Q: The target is a DUF2267 domain-containing protein from Nostocales, possibly just one domain of it: MEYEQFLDAASQLPFIPDRETADAAVKAVLGILASKLDEEQAHQLTDNLPEPLNYQRLHSHQARKLPISADEYIAVICEQFKLDDIQASELIQETLRVTKEAVKDKIQELTSRLPADWSALIEAA

The starting binder is a nanobody: EVQLVESGGGVVQPGGSLRLSCVASRITYYLFGMAWYRQTPGNQRDWLATINILGGTDYADSVKGRFTVSRDNAKNTVYLQMNSLRPEDTALYYCRDEMSDYWGQGTLVTVSS

Here is the predicted structure of the unmutated complex.
């Protein structure tokens, strides 16, 4: 799985105006997800992702695990990229779809200890 | 590409205060966190503080209680409030977006009597 596939997927969305924004958006979606995960889960996610989507970049070892809900996740993306709830949800879903292709069968183990709202969000993608 | 510009450095007496600013241009990111580092000549950059997406903060022991990191998302700006400054706080101060490998040129803080 190449990083360009993540950028291509985000760039197809009509509200993502350029490649620079797509890059920022992919990193935001996955960085917040990785920060929700514990260290083991974050490695399971990032070990199957292409550069620059590595553990150090996506899961800061100096920051605490984020206590963020799925609704707050959507809200943060809305604020950061000036999107409405539908647009932010589409961006998250599209990025997670490509992520699930990269991690394949490991997605179930990755989500196994997440709260129901997060598991539902990831499974729907 | 994210561009970060630090400002607010200067010369201050021991016990004084300074407020540093870091403005992010081109794309506003509240991705993973914004962090402050400092560097003295001949040494590696030392991590000082991080502020995450929910406003949660973490600090190096050397500055805990004296420095406060904060952010203003409307202005794409992160601040470092430095109180009770000591001569050993003299350094070039950098901000960093944890999602990029980009560093600015920094802003110099000199603490001397």
């Amino acid at each position: 799985m190449e990083y360009e596939q993540f950028l291509d997927a985000a760039s197809q969305l009509p509200f993502i105006p350029d490649r620079e924004t797509a890059d920022a958006a992919v990193k935001a979606v996955l960085g917040i997800l990785a920060s929700k995960l514990d260290e083991e889960q974050a490695h399971q996610l990032t070990d199957n992702l292409p550069e620059p989507l590595n553990y150090q970049r996506l899961h800061s070892h100096q920051a605490r695990k984020l206590p963020i809900s799925a609704d707050e996740y959507i809200a943060v993306i809305c604020e950061q990229f000036k999107l409405d709830d539908i647009q932010a949800s589409e961006l998250i879903q599209e990025t997670l779809r490509v992520t699930k292709e990269a991690v394949k069968d490991k997605i179930q183990e990755l989500t196994s200890r997440l709260p129901a709202d997060w598991s539902a969000l990831i499974e729907a993608a | 590409e994210v561009q970060l510009v630090e400002s607010g450095g200067g010369v201050v007496q021991p016990g004084g205060s300074l407020r540093l600013s870091c403005v992010a241009s081109r794309i506003t990111y509240y991705l993973f966190g914004m962090a402050w580092y400092r560097q003295t000549p001949g040494n590696q950059r030392d991590w000082l503080a991080t502020i995450n997406i929910l406003g949660g903060t973490d600090y190096a022991d050397s500055v805990k209680g004296r420095f406060t990191v904060s952010r203003d998302n409307a202005k794409n700006t992160v601040y470092l409030q430095m109180n009770s400054l000591r001569p050993e706080d003299t350094a070039l101060y950098y901000c960093r977006d944890e999602m990029s490998d980009y560093w600015g040129q920094g802003t110099l803080v000199t603490v001397s009597s």

How does it sit on the target?

A: The structures and effects described here are expectations from a structure prediction model and may not reflect real binding. Numbering runs sequentially along each chain, without an antibody scheme.

The binder covers several helices and a neighboring loop. In CDR1, R26 forms a salt bridge with target E20, I27 and Y29 rest on target A24, and Y30, L31 and F32 meet target Q80, A28 and G31, respectively. In CDR2, N52 touches target L66, I53 target I32 and V76, and L54 target I68. M99 in CDR3 lies against target K27, R57 and L58, with a backbone hydrogen bond to R57.

Q: The first step makes Y30I and L31P in CDR1 and G56I in CDR2. What happens?

A: Predicted affinity is much higher, and this becomes the current lead. The binder shifts. Where Y30 simply leaned on target Q80, I30 packs against target E79 and hydrogen-bonds to Q80, including backbone to backbone. P31 gives up target A28 and only grazes Q80, while I56 brushes target L66. Binder F32 moves from target G31 onto the hydrophobic I32, L66 and V76. Proline may stiffen CDR1 in a useful shape, but no substitution can be credited alone.

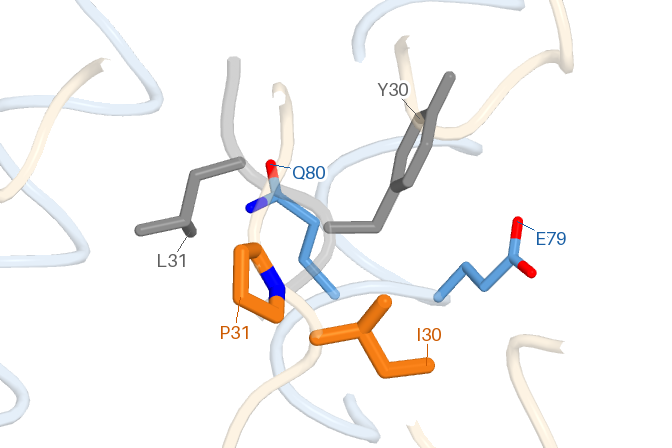
Y30I and L31P near target E79 and Q80, with the old binder laid onto the new pose, old side chains gray, new ones orange and target residues blue. In every panel, a dashed line is a polar contact in that particular model; some don't hold up in repeat predictions, and the text doesn't count them.

Q: What about Y29F in CDR1?

A: It is predicted to bind worse. The ring still lies on target A24 and F81, but binder F32 loses target L66, and binder Y102 loses a hydrogen bond to target E20. The local contacts do not explain why the hydroxyl should matter.

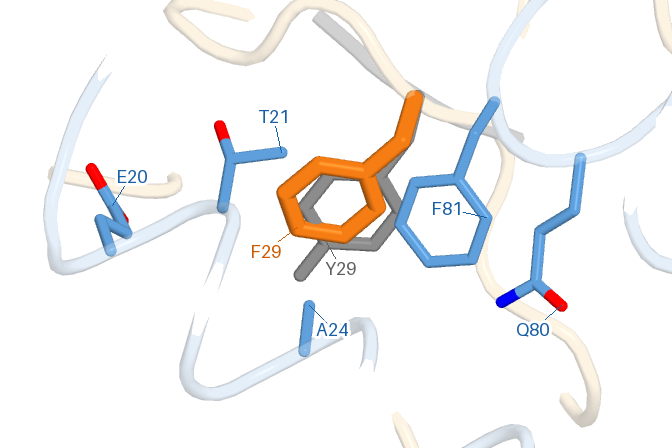
Y29F with target E20, T21, A24, Q80 and F81.

Q: And I30Y and F32N, with R96D in CDR3?

A: This is expected to be a far weaker binder, and it has no reliable placement. Binder R96 had no stable contact, but I30 held target Q80 and F32 covered a hydrophobic patch. A small, polar asparagine probably suits that patch poorly.

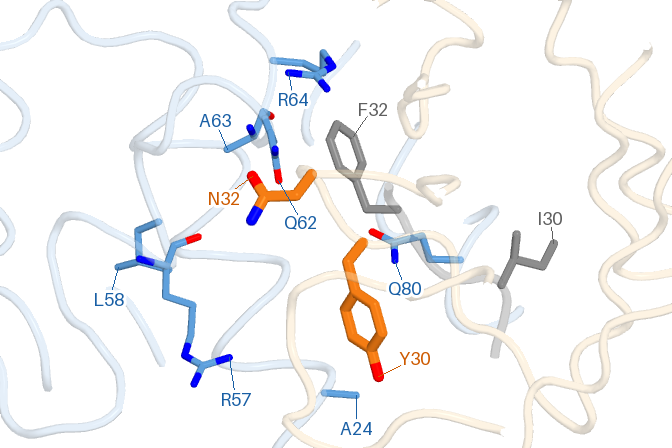
F32N and I30Y laid onto the earlier pose, with target A24, R57, L58, Q62, A63, R64 and Q80.

Q: How do the tyrosines of T50Y, L54Y and D101Y fare?

A: The combination is predicted to be deleterious. Each adds packing where there was little or none: Y50 on target H61 and Q62, Y54 on target L66, I68 and V76, and Y101 on target R57. However, binder F32 loses target L66 and V76, and binder I53 loses target E79. The new rings may displace more valuable contacts.

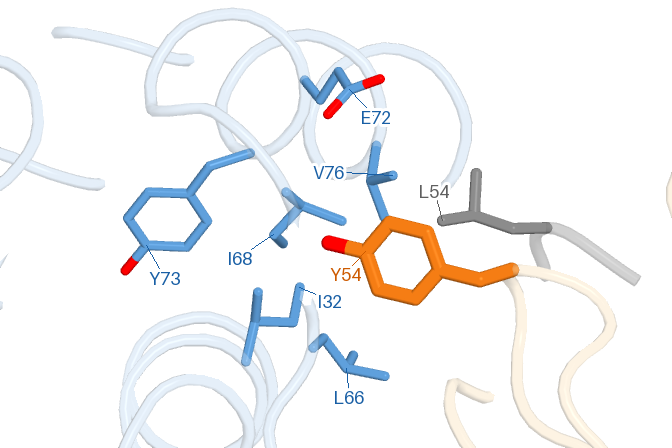
L54Y with target I32, L66, I68, E72, Y73 and V76.

Q: What follows from D58S in CDR2, with E98L and M99K in CDR3?

A: Predicted affinity is much lower, and the model cannot settle on a pose. Binder D58 and E98 only skimmed the target, whereas M99 packed on target K27 and G31. Lysine there would bring positive charge near target K27 and R57, a plausible penalty that is not tested alone.

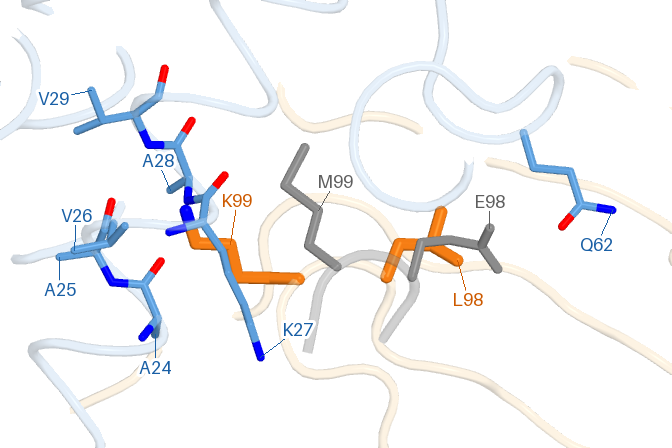
M99K and E98L laid onto the earlier pose, with target A24 through V29 and Q62.

Q: Suppose the substitutions are P31T, M99Y and S100G?

A: That design is predicted to bind far worse. T31 and G100 touch the target as lightly as their predecessors. Y99 keeps target G31 but loses the K27 packing and the backbone bond to R57. In CDR1, Y29 leaves target F81 and I30 loses its backbone-to-backbone bond with target Q80. Both loops seem disturbed, and the cause cannot be singled out.

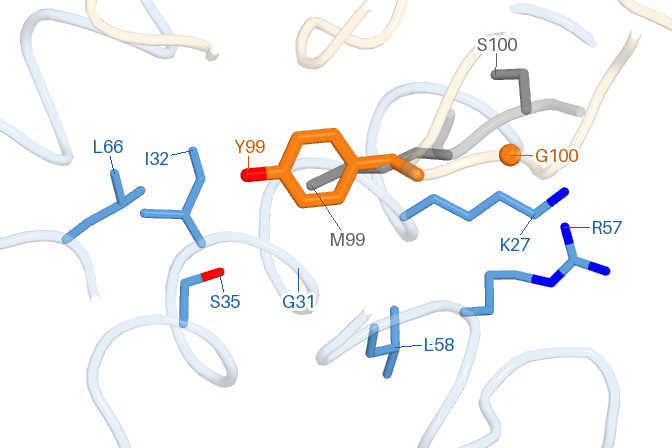
M99Y and S100G with target K27, G31, I32, S35, R57, L58 and L66.

Q: What do T50I, I53R and R96Q do?

A: They are predicted to be strongly deleterious, leaving no dependable pose. Of the replaced residues, only I53 had steady contacts, with target V76, E79 and Q80. Arginine may be too long and polar for that spot, despite the nearby glutamate.

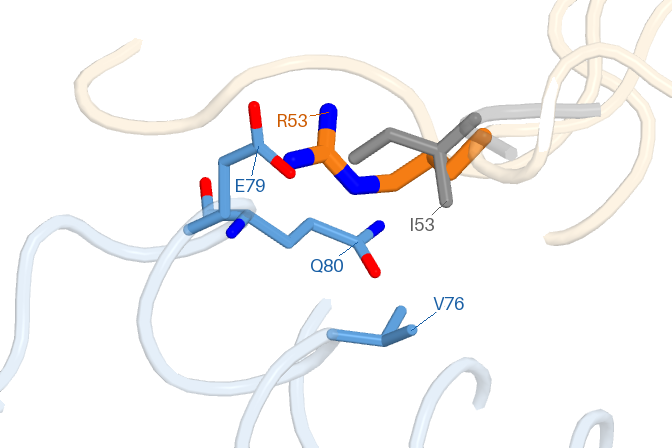
I53R with target V76, E79 and Q80.

Q: And L54D by itself, in CDR2?

A: A much weaker binder is expected. Leucine lightly touched target I68 and V76, while aspartate only brushes target L66, and binder I53 loses V76. A new hydrogen bond from binder E98 to target H61 does not compensate. This hydrophobic surface probably offers a carboxylate nothing in exchange for the water it sheds.

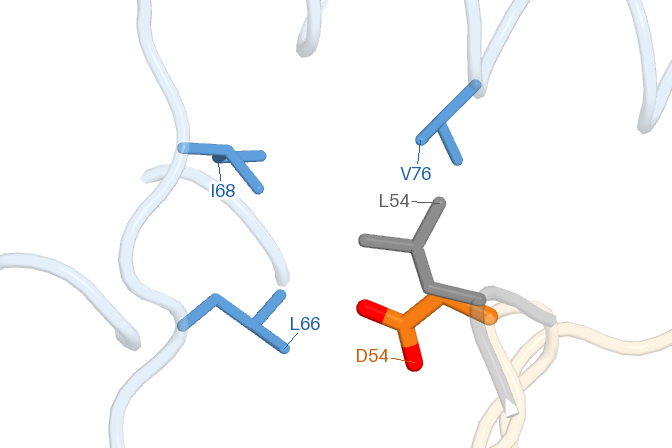
L54D with target L66, I68 and V76.

Q: What does I30P do in CDR1?

A: Predicted affinity is far lower, and the pose shifts. Proline keeps a hydrogen bond to target Q80, but the backbone-to-backbone bond and the packing on target E79 disappear. That is consistent with proline having no backbone NH to donate. Binder M99 also loses its bond to target R57.

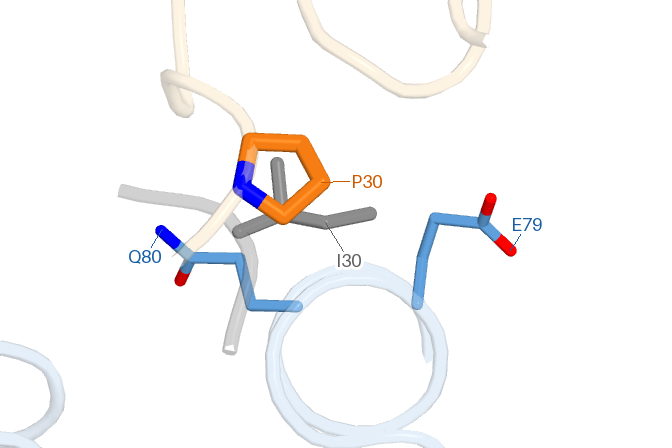
I30P with target E79 and Q80.

Q: How about I30T, T50I and Y102L?

A: The design is predicted to bind worse. T30, beta-branched like isoleucine, preserves the bonds to target Q80 and packs there instead of on E79. I50 gains a contact with target Q62, while L102 loses the tyrosine's hydrogen bond to target E20. Either loss could contribute.

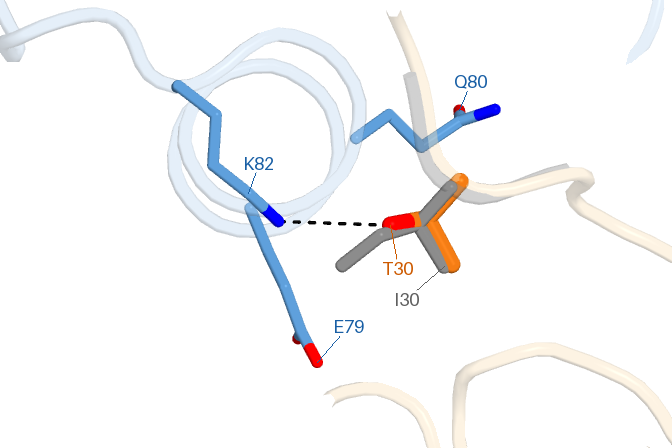
I30T with target E79, Q80 and K82.

Q: And I30G alone?

A: It is predicted to be highly deleterious. Glycine loses target E79 and the hydrogen bonds to Q80, which it now scarcely reaches. Binder F32 slides from its hydrophobic patch onto target Q80 and F81. Glycine does have a backbone NH, so the isoleucine side chain probably helps hold the loop in position to bond.

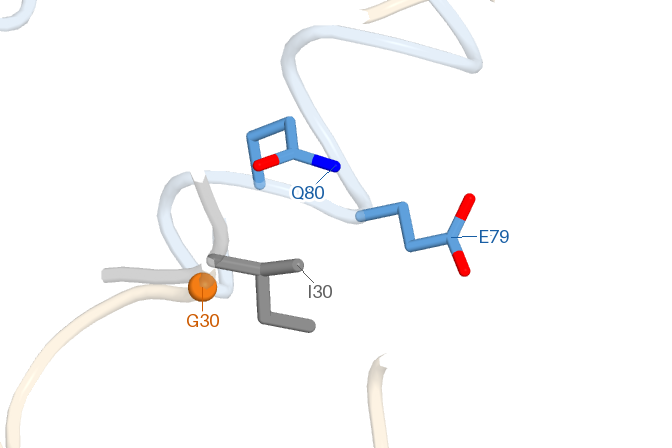
I30G with target E79 and Q80.

Q: What comes of Y29N, N52S and D58L?

A: The model expects a far weaker binder and finds no convincing pose. Binder N52 and D58 were marginal contacts, while Y29 lay on target A24 and F81. Losing that ring is the likeliest cause, though it is not isolated.

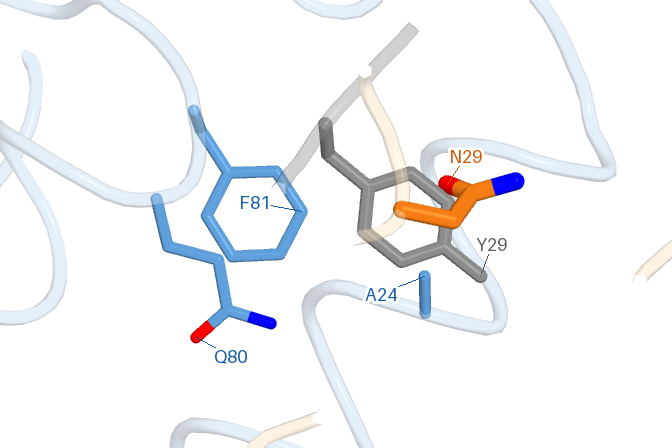
Y29N with target A24, Q80 and F81.

Q: What about I30P, P31L and I56G?

A: Predicted affinity is much lower, with no trustworthy placement. Binder positions 31 and 56, which touched target Q80 and L66 only lightly, return to their starting residues. Proline at binder position 30 was already very costly alone and may be enough to explain this.

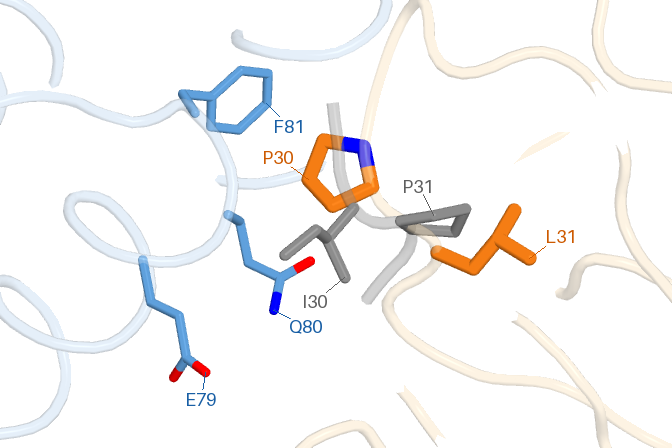
I30P and P31L with target E79, Q80 and F81.

Q: What happens with M99L in CDR3?

A: It is predicted to bind better and becomes the current lead. Leucine keeps methionine's packing on target K27 and G31 and the backbone bond to R57, and adds target L58. Its branched, less flexible side chain probably fits this hydrophobic spot more snugly. The gain comes even though binder Y102 loses its bond to target E20.

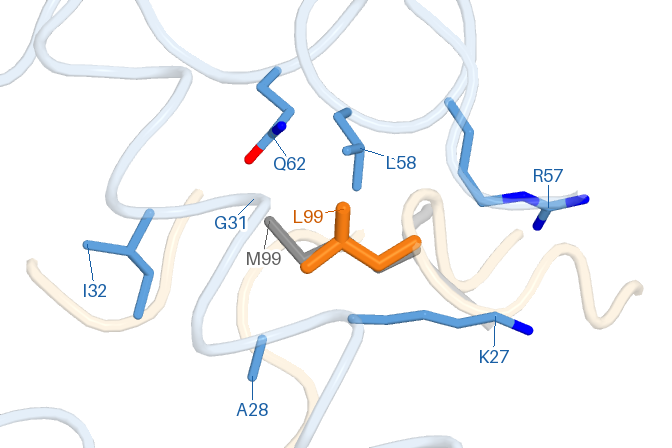
M99L with target K27, A28, G31, I32, R57, L58 and Q62.

Q: From there, what do Y29V, I56V and E98I do?

A: They are predicted to be strongly deleterious, and the pose becomes uncertain. In the current lead, Y29 rests on target A24 and F81, I56 on target P67, and E98 on target H61. Valine may be too short to replace the tyrosine ring, but any of these changes could matter.

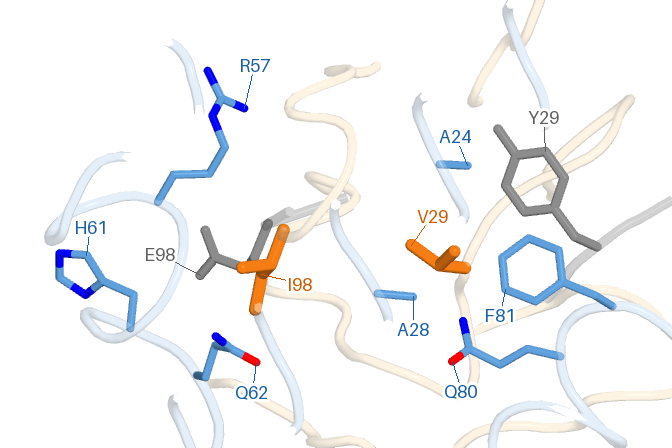
Y29V and E98I laid onto the earlier pose, with target A24, A28, R57, H61, Q62, Q80 and F81.

Q: And I53L, L99F and S100G?

A: This is expected to be a stronger binder, and it takes over as the current lead. F99 keeps leucine's contacts and also reaches target A28 and I32. G100 forms a backbone hydrogen bond to target R57, which serine only brushed. L53 keeps target Q80 but gives up V76 and E79, while binder L54 settles onto target L66 and I68. The larger ring plausibly fills its site better, with glycine letting the backbone approach, although their effects are not separated.

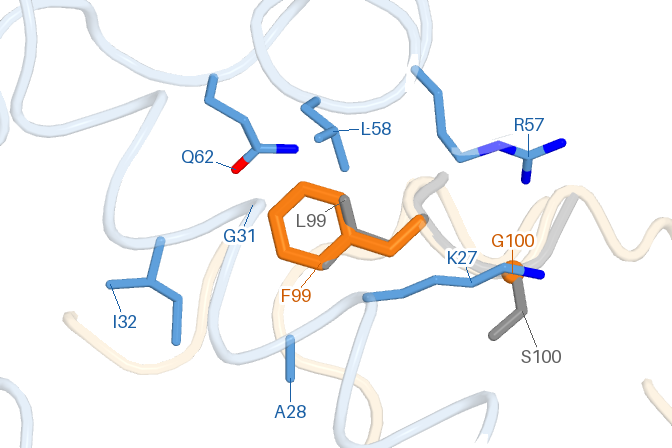
L99F and S100G with target K27, A28, G31, I32, R57, L58 and Q62.

Q: How does Y29N fare with G100D and D101E?

A: The design is predicted to bind much worse, in a shifted pose. D100 trades the backbone bond to target R57 for a salt bridge with target K27, and E101 stays peripheral. N29 loses target F81 and hardly meets A24. Binder I30 loses its backbone-to-backbone bond with target Q80, and binder F32 leaves target I32 and L66. The salt bridge apparently cannot make up for these losses.

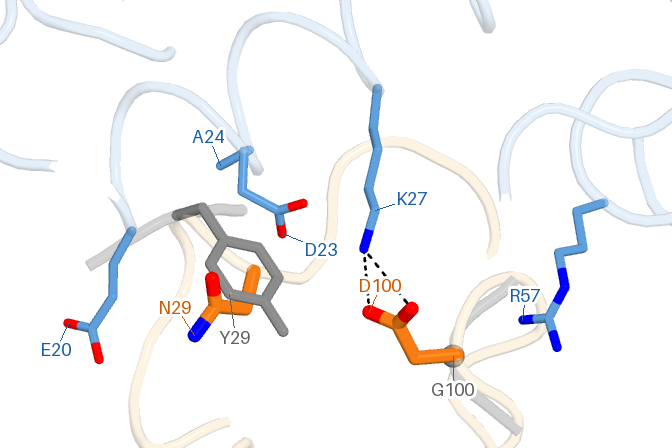
Y29N and G100D with target E20, D23, A24, K27 and R57, the old binder laid onto the new pose.

Q: What about F32Q, F99L and D101S?

A: Predicted affinity is far lower, and no pose is well supported. Leucine at binder position 99 served in an earlier lead, and D101 only skimmed target R57. Suspicion therefore falls on F32Q, which offers a polar amide to target I32, L66 and V76.

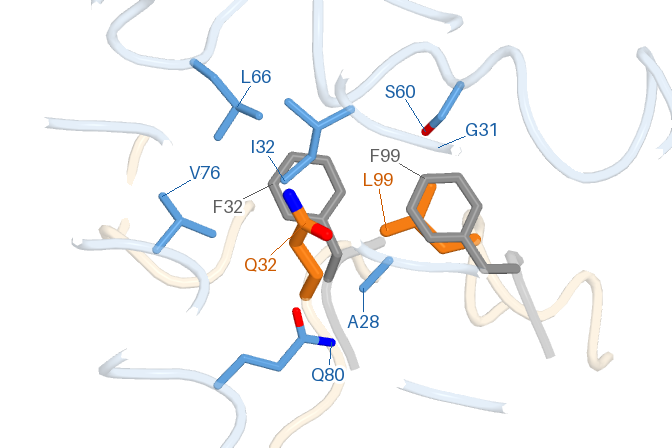
F99L and F32Q with target A28, G31, I32, S60, L66, V76 and Q80.

Q: And P31V, F32W and I56V?

A: A much weaker binder is expected. V31 packs on target A28, Q80 and F81, where proline only grazed Q80, and V56 touches target L66 instead of P67. W32 lies on target K27, away from the patch phenylalanine occupied. Tryptophan may be too bulky for it, or losing proline may reshape the loop.

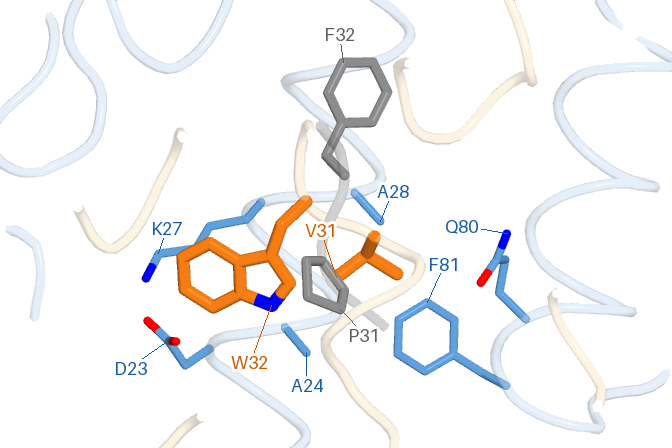
F32W and P31V with target D23, A24, K27, A28, Q80 and F81, the old binder laid onto the new pose.

Q: Which design is best overall?

A: It is the lead formed by I53L, L99F and S100G: EVQLVESGGGVVQPGGSLRLSCVASRITYIPFGMAWYRQTPGNQRDWLATINLLGITDYADSVKGRFTVSRDNAKNTVYLQMNSLRPEDTALYYCRDEFGDYWGQGTLVTVSS

Relative to the start, it carries Y30I, L31P, I53L, G56I, M99F and S100G. It is predicted to bind far better, with a confidently modelled interface. The framework contributes too, with E1 making a backbone hydrogen bond to target E20 and W47 resting on target H61.

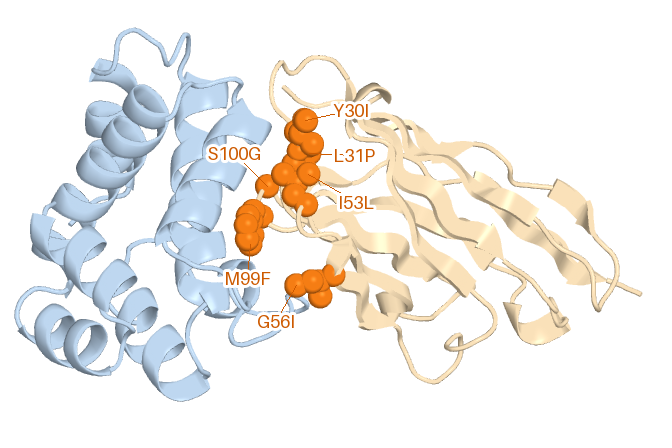
The final complex, with the target pale blue, the binder pale orange and the side chains that differ from the start as orange spheres.

Q: So what does this target want from a binder?

A: The predictions favor hydrophobic packing secured by backbone hydrogen bonds. In CDR1, that means tyrosine at 29 over target A24 and F81, isoleucine at 30 with its backbone bonded to target Q80, and phenylalanine at 32 on target I32, L66 and V76. Proline at 31 accompanies this arrangement but is never tested alone.

In CDR2, they favor aliphatic side chains at 53, 54 and 56, facing target Q80, the L66, I68 and V76 patch, and P67, respectively. In CDR3, they favor leucine over methionine at 99, and best of all phenylalanine in combination with G100 and L53. The ring lies among target K27, A28, G31, I32 and L58, while the backbone bonds to target R57.

They disfavor proline or glycine at binder position 30, aspartate at 54 and even phenylalanine at 29. Evidence from combined substitutions also argues against small residues at 29, polar residues or tryptophan at 32, and positive charge at 53 or 99. New contacts are not predicted to help when they come at the expense of the hold that I30 and F32 have on the target.